# Minibinder variants against an Asn/Gln amidotransferase domain-containing protein

The target is a bacterial Asn/Gln amidotransferase domain-containing protein, or possibly one domain of it: MNLVDRLTADMKTAMKNGDKLALSVIRMMRSEIKYAEISKGSPLTEEDVLEVLSRECKKRRDSIEEYTKGNRQDIAAQLEKEVEIISTYLPKQLTKEEIQSIIDEAIRETQVSSVKEMGKLMAYIMPKVKGKADGKLVNQLVKEKLSN

The starting design is a minibinder of 93 residues: MSRKELIEIILPQEASAEKAMNKFGKKQKKKGDEDNLEKLKPIRKKFKAAVKKLKSLDLPDGEYPSSSPQHKAAKSILFELNDVPSDVELLEQ

Predicted complex (target, then binder):
């Protein structure tokens, strides 16, 4: 089932369940896809659809940072809920456990044992997690692993 | 994006939204489904509101990048028009 068909099915499910937030986010995504299709002048590929959704997700993550700095955690929390919904349609991301497993393997393979050598460890890890994990989270988890 | 390009995006969606409502309404009248005809009324109201915004849109000849207020206003109207077929689709399930 392609993303457009999945969004349509999930829109109907959200309506039946009374899930107003999911319904609103899904309708926004469908509209952004339609806008992109019209702007392109030809049908979107599945890759085009993913790019639209990824861009909408990134916009919200950037806004979350700005609203958090402005002490508007109420708005940031709402946007985080929207990001969670959009993220379910993007390629599966590595879990925290999976990232930690990769870090453990990297430590074993590189023999890195201190924060001083974090750059060497990150050079080994980054190709394995690129596109599958948030670089900030990976960096945080590596620092936590090495800080003892 | 030019004024002409923005208008050429919006007008087909207005026509599509009107067509979707009218097709559904005719189908429900044939069936005698009064509940769905009543549910169509707020959808028609949304459509009329979007068309009113479109008629009020001040979009002189020129270029409007996606960051401009004029482009953002046009896109907002387009999204309101796109909501209409989606609302009809939800009634049809």
């Amino acid at each position: 089932m392609n993303l457009v068909d999945r969004l349509t099915a999930d829109m109907k499910t959200a309506m039946k369940n009374g899930d107003k937030l999911a319904l609103s986010v899904i309708r926004m995504m469908r509209s952004e896809i339609k806008y992109a299709e019209i702007s392109k002048g030809s049908p979107l590929t599945e890759e085009d659809v993913l790019e639209v959704l990824s861009r909408e997700c990134k916009k919200r993550r950037d806004s979350i940072e700005e609203y958090t700095k402005g002490n508007r955690q109420d708005i940031a929390a709402q946007l985080e809920k929207e990001v969670e919904i959009i993220s379910t349609y993007l390629p599966k991301q590595l879990t925290k456990e999976e990232i930690q497993s990769i870090i453990d393997e990297a430590i074993r393979e590189t023999q890195v044992s201190s924060v001083k050598e974090m750059g060497k460890l990150m050079a080994y890890i980054m190709p394995k997690v690129k596109g599958k994990a948030d670089g900030k989270l990976v960096n945080q988890l590596v620092k936590e692993k090495l800080s003892n | 994006m030019s004024r002409k390009e923005l208008i050429e995006i919006i007008l087909p969606q207005e026509a599509s939204a009107e067509k979707a409502m009218n097709k559904f309404g005719k189908k429900q009248k044939k069936k005698g489904d009064e509940d769905n005809l009543e549910k169509l009324k707020p959808i028609r109201k949304k459509f009329k509101a979007a068309v009113k915004k479109l008629k009020s849109l001040d979009l002189p000849d020129g270029e409007y990048p996606s960051s401009s207020p004029q482009h953002k206003a046009a896109k907002s109207i387009l999204f309101e028009l796109n909501d209409v077929p989606s609302d009809v689709e939800l009634l049809e399930q």

The site is a helical surface, covered mainly by the binder's third helix. At one end, binder Leu90 rests on target Met11, Lys12 and Met15. In the middle, target Arg27 forms salt bridges with binder Asp83 and Asp87, and target Arg30 with binder Glu89. Further along, binder Lys75, Leu78 and Phe79 cover target Ser31, Glu32 and Tyr35, while Ile9 and Gln13 of the binder's first helix reach target Ile38.

The structures are computed, so every effect on binding is a prediction, not a measurement. Each design is made from and compared with the baseline, the best sequence so far.

## D83N + E89I + Q93D

With D83N + E89I + Q93D, predicted binding is essentially unchanged, so the starting design remains the baseline. Binder positions 83 and 89 give up their salt bridges to target Arg27 and Arg30. In exchange, Ile89 packs against target Met11, Asp93 pairs with target Lys12, and Asn82 hydrogen-bonds to target Ser31. The gains and losses may cancel.

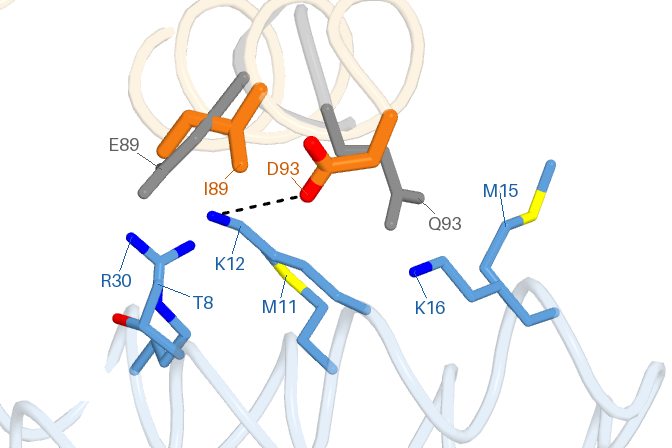
E89I and Q93D near target Met11, Lys12 and Arg30, with old side chains gray, new ones orange and target residues blue. Throughout, dashed lines are the polar contacts of just the one model drawn; some don't hold up in repeat predictions, and the text doesn't count them.

## L78E + D83G + Q93Y

L78E + D83G + Q93Y is predicted to weaken binding. The new residues cannot be placed reliably, so the old contacts are the only guide. Glutamate puts a charge where leucine lay against target Tyr35, and glycine, a poor helix former, cannot pair with target Arg27.

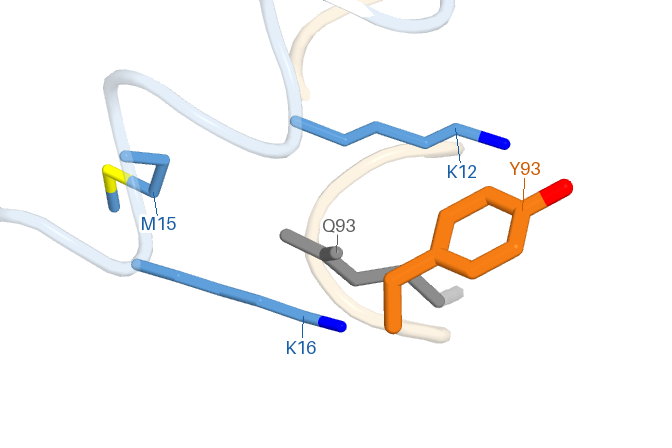
Q93Y near target Lys12, Met15 and Lys16, with the variant laid onto the baseline pose.

## S86Q + E89P + L90F

The S86Q + E89P + L90F design ranks worse. Its placement is uncertain, but it replaces both binder partners of target Arg30, Ser86 and Glu89. Proline may also distort the end of the third helix, just where a bulkier residue must fit against target Met11 and Met15.

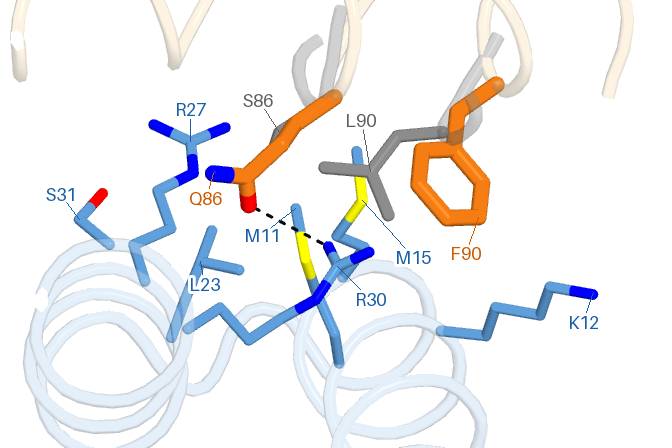
L90F and S86Q beside target Met11, Met15, Arg27 and Arg30.

## N82Q + D83A

The modelled interaction gets weaker with N82Q + D83A, and no dependable geometry emerges. In the baseline, binder Asn82 only grazes target Ser31 and Lys34, whereas Asp83 pairs with target Arg27. Losing that pair is a plausible cost, though the longer glutamine may contribute.

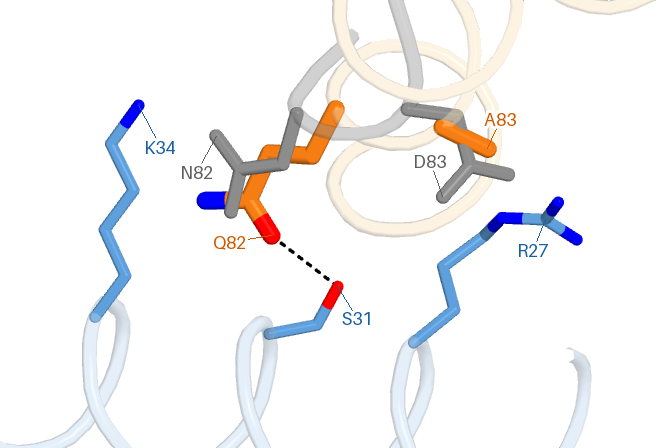
N82Q and D83A opposite target Arg27, Ser31 and Lys34.

## K75W + N82Q + E89W

K75W + N82Q + E89W is predicted to bind much more weakly. Where the tryptophans sit is unresolved, but neither can reproduce the salt bridge it replaces, from binder Lys75 to target Glu32 or from binder Glu89 to target Arg30. Their bulk may be a further burden.

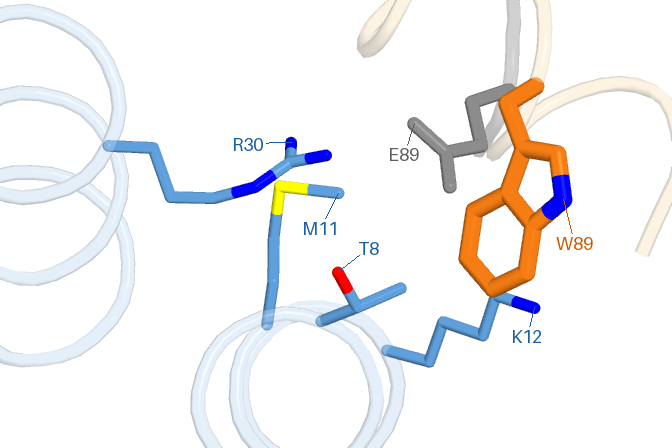
E89W near target Met11 and Arg30, with the variant superposed on the baseline pose.

## Q13G + N82E

With Q13G + N82E, the modelled interface deteriorates. Glycine removes the first-helix side chain that lay against target Lys34 and Ile38, and Glu82 adds charge to an already acidic stretch of the binder. Either could matter, but the complex is too poorly defined to tell.

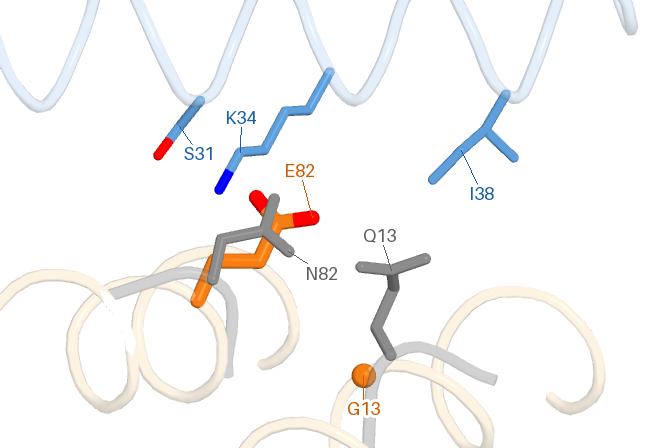
N82E and Q13G around target Ser31, Lys34 and Ile38.

## L78P + F79A + D87N

L78P + F79A + D87N ranks far worse and yields no trustworthy arrangement. Proline probably disrupts the third helix where it crosses target Tyr35. Alanine removes the ring covering target Ser31 and Glu32, and asparagine lacks the charge that paired with target Arg27.

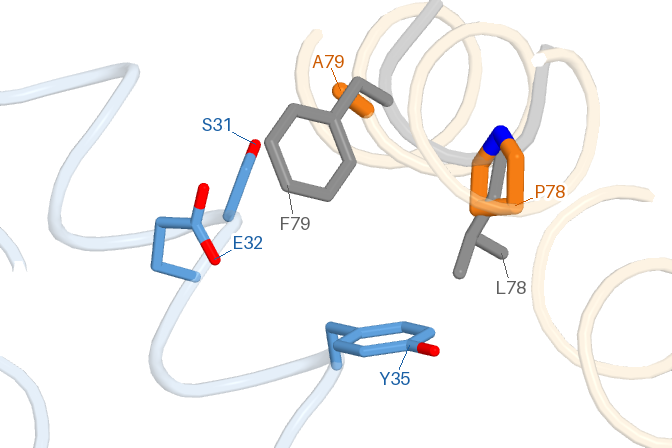
F79A and L78P by target Ser31, Glu32 and Tyr35, with the variant laid onto the baseline pose.

## E8D + P85E + E89I

E8D + P85E + E89I is predicted to bind much more tightly and becomes the baseline. Binder Ile89 trades the salt bridge to target Arg30 for hydrophobic contact with target Met11, which binder Ser86 now also touches. Binder Asn82 gains a hydrogen bond to target Ser31, and Asp83 a backbone hydrogen bond to target Arg27. Binder Gln13 leaves target Ile38, which Asp8 merely brushes.

Binder Glu85 has no consistent partner here, but replacing a proline plausibly steadies the third helix. E89I also appeared in the earlier neutral design, so it cannot simply take the credit.

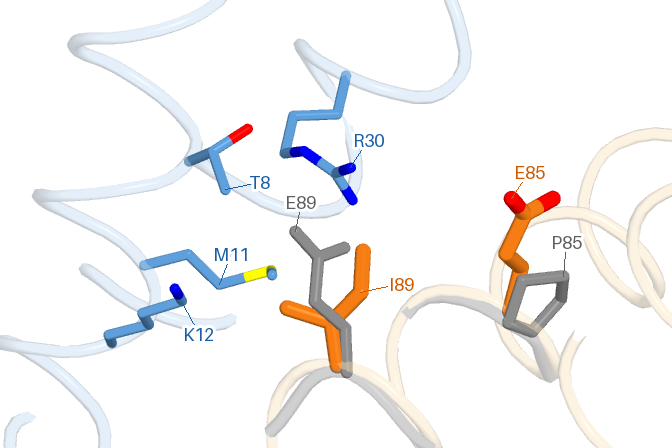
E89I and P85E with target Thr8, Met11, Lys12 and Arg30.

## I9T + N82R + D87E

The modelled interaction becomes much weaker with I9T + N82R + D87E, and the new contacts cannot be assigned. Arginine may be too long for the spot where binder Asn82 bonds to target Ser31. Threonine offers target Ile38 less hydrophobic surface, and glutamate lengthens the acid facing target Arg27.

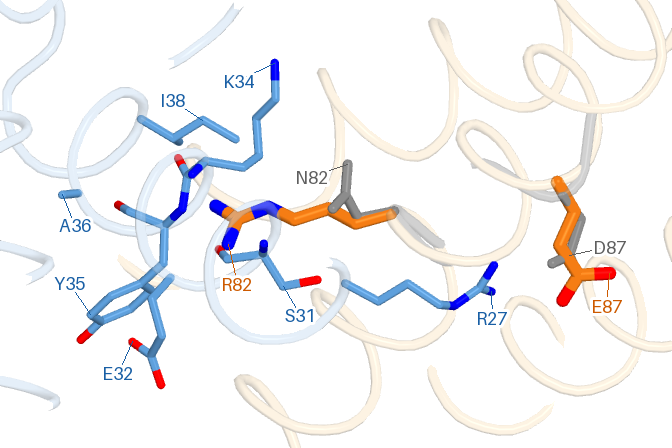
N82R and D87E near target Arg27, Ser31 and Lys34, with the variant overlaid on the baseline pose.

## N82Y + L90P

N82Y + L90P is predicted to weaken binding greatly. The binder's position is ill defined, but tyrosine replaces a compact hydrogen-bonding partner of target Ser31. Proline removes the leucine covering target Met11 and Met15 and may fray the helix end.

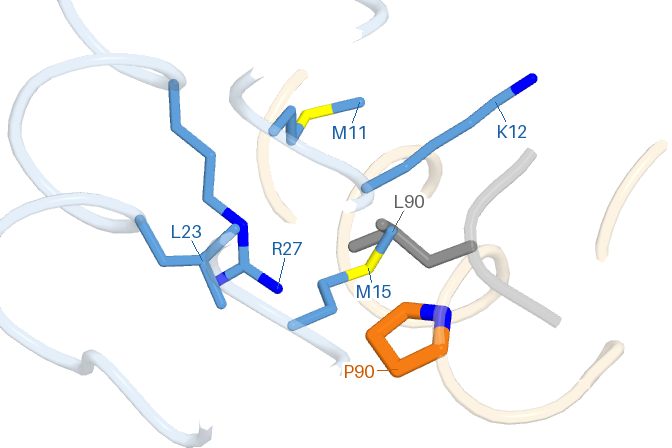
L90P facing target Met11, Lys12 and Met15.

## F79L + I89T

The F79L + I89T design ranks far worse, with no reliable fit to the target. Both mutations shrink hydrophobic surface. Leucine lacks the flat ring that lay over target Ser31 and Glu32, and threonine is a smaller, more polar partner for target Met11.

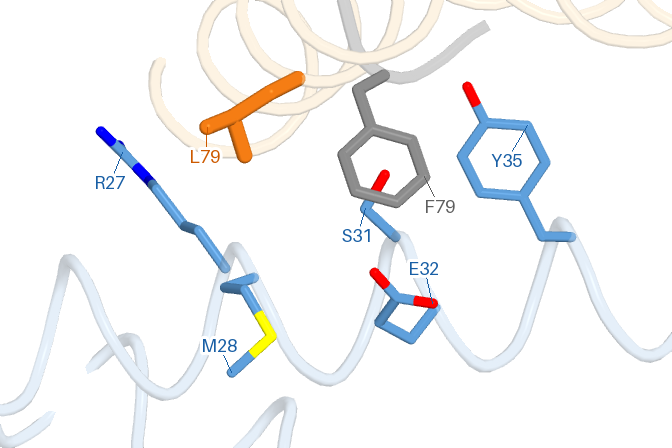
F79L beside target Met28, Ser31, Glu32 and Tyr35.

## F79W + I89T

With F79W + I89T, the modelled interface deteriorates sharply. The contacts do not explain this: binder Trp79 keeps target Ser31 and Glu32 and adds Met28, while Thr89 still touches target Met11. I89T, shared with the previous design, is a suspect, but both replacements for binder Phe79 could also be unfavorable.

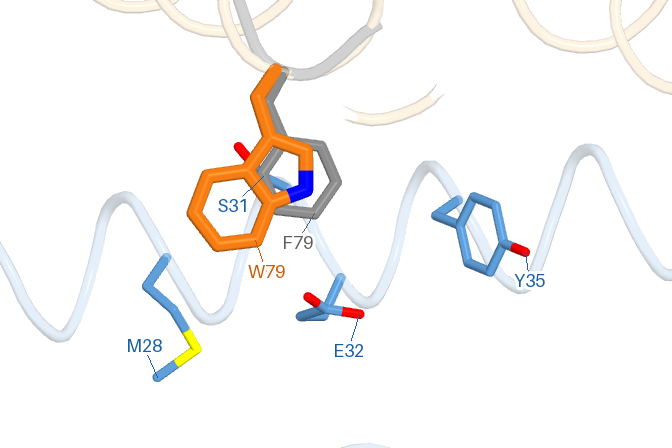
F79W against target Met28, Ser31, Glu32 and Tyr35.

## P12K + L78F

P12K + L78F is predicted to strengthen binding, and both mutations join the baseline. Binder Leu78 touched only target Tyr35, whereas Phe78 spans Lys34, Tyr35 and Ile38, a largely nonpolar surface suited to a broad ring. Binder Lys12 reaches target Ile38, where proline had no stable contact.

Elsewhere on the first helix, Ile9 gains target Tyr35 and Ser39, and Gln13 hydrogen-bonds to target Lys34. Removing proline may help seat that helix, though the two mutations' effects cannot be separated.

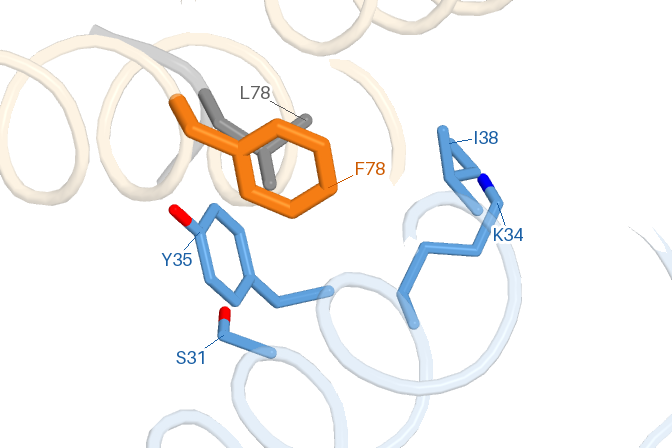
L78F with target Ser31, Lys34, Tyr35 and Ile38.

## K12W + F79S + S86Y

K12W + F79S + S86Y is predicted to bind far more weakly, and in a different pose. Binder Ser79 loses steady contact, and Trp12 lies on target Lys34 instead of Ile38. Binder position 86 leaves target Met11 and Arg30 for the target's Ser24, Met28 and Glu82. Tyrosine may be too large for the original seat, which has also lost its Phe79 ring.

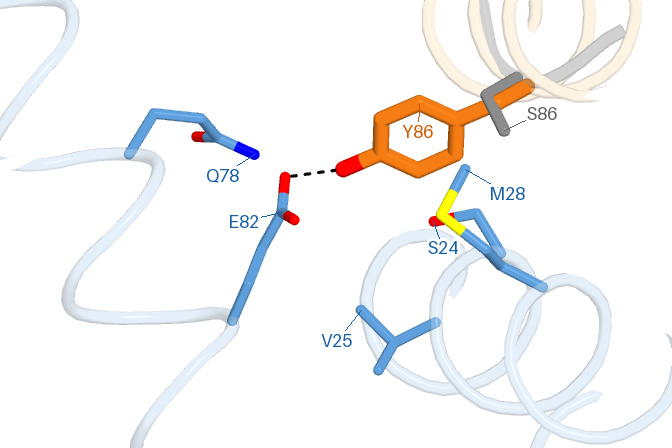
S86Y near target Ser24, Met28 and Glu82, with the baseline binder laid onto the variant's pose.

## F78I + Q93K

F78I + Q93K ranks worse. Binder Ile78 keeps only target Tyr35, which is consistent with the ring's reach being useful. Binder Gln93 lay against target Lys12 and Lys16, but Lys93 hardly reaches the former, perhaps through charge repulsion. Target Lys34 also loses its hydrogen bond to binder Gln13 and the salt bridge that binder Glu85 makes in the baseline.

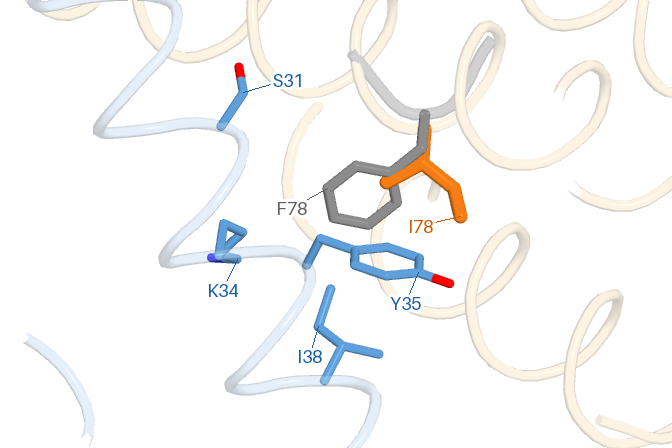
F78I next to target Lys34, Tyr35 and Ile38.

## I9P + Q93D

The modelled interaction weakens with I9P + Q93D. Binder Pro9 retains target Ile38 but loses Tyr35 and Ser39, and binder Asn82 slips off target Lys34. Asp93 gains a salt bridge to target Lys16, apparently too little to offset the lost packing and possible strain in the first helix.

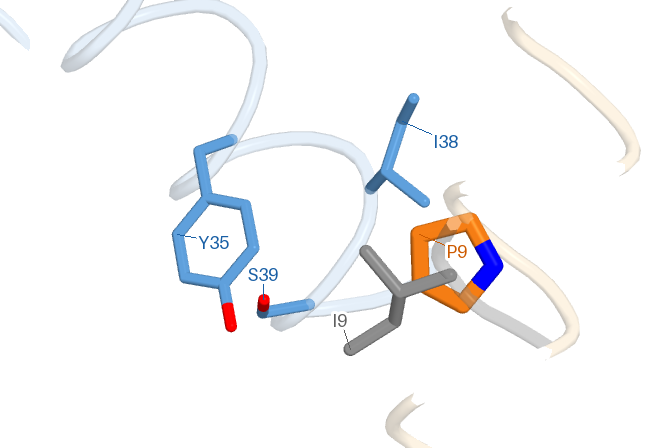
I9P opposite target Tyr35, Ile38 and Ser39.

## K75A + I89R

K75A + I89R is predicted to weaken binding severely. Binder Ala75 still touches target Tyr35 but cannot pair with Glu32, and Arg89 leaves target Met11, possibly repelled by nearby Arg30. Binder Ile9 and Lys12 also lose packing. New hydrogen bonds to target Lys34 and Arg27 do not appear to compensate.

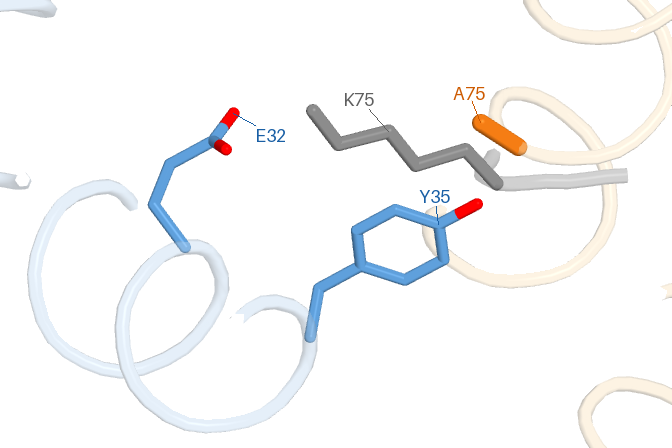
K75A beside target Glu32 and Tyr35.

## D83Q + S86T

D83Q + S86T ranks about level with the baseline and is not carried forward. Binder Gln83 replaces the salt bridge with hydrogen bonds to target Arg27 and Ser31. Thr86 keeps the hydrogen bond to target Arg30 and adds contact with Arg27, while binder Ile89 comes off target Met11. A neutral polar group seems able to serve at position 83, at least with binder Asp87 still supplying charge.

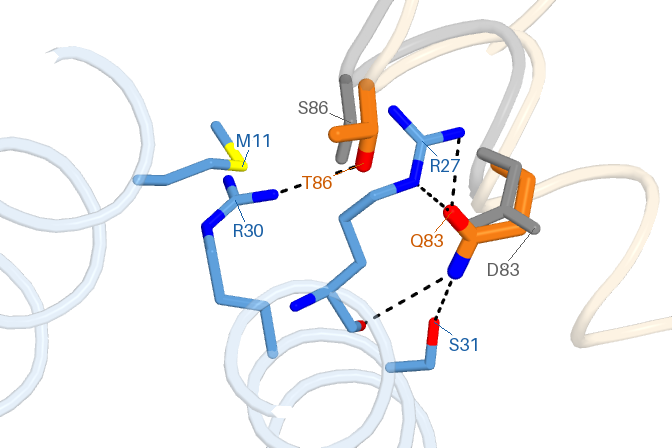
D83Q and S86T among target Met11, Arg27, Arg30 and Ser31.

## E8D + P12K + L78F + P85E + E89I

The best design overall carries these five mutations and is predicted to bind much more tightly than the start, with a confidently modelled interface: MSRKELIDIILKQEASAEKAMNKFGKKQKKKGDEDNLEKLKPIRKKFKAAVKKLKSLDLPDGEYPSSSPQHKAAKSIFFELNDVESDVILLEQ

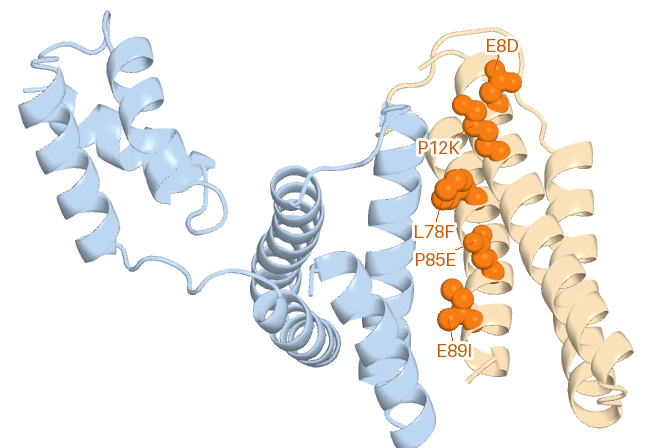
The whole complex, with the target pale blue, the binder pale orange and the side chains that differ from the start as orange spheres.

## What this target wants from a binder

The predictions favor a regular helix with nonpolar contacts at both ends and polar ones between, although every design changes several residues, so individual preferences are inferences. Around target Lys34, Tyr35 and Ile38, they favor an aromatic ring at binder position 78, supported by Ile9, Lys12 and Gln13 from the first helix. Beside it, binder Phe79 covers target Ser31 and Glu32. At the other end, they favor aliphatic side chains at binder positions 89 and 90 against target Met11, with Leu90 also reaching Met15.

The favored charge pairs are binder Lys75 with target Glu32, binder Glu85 with target Lys34, and binder Asp83 and Asp87 with target Arg27, although an amide appears tolerable at 83. Compact hydrogen-bonding residues suit the remaining binder positions: asparagine at 82 for target Ser31, and serine or threonine at 86 for target Arg30.

The predictions disfavor designs that put proline or glycine in the contacting helices, crowd binder positions 82 or 86, replace Lys75 or Phe79, or swap Ile89 for a polar or positively charged side chain.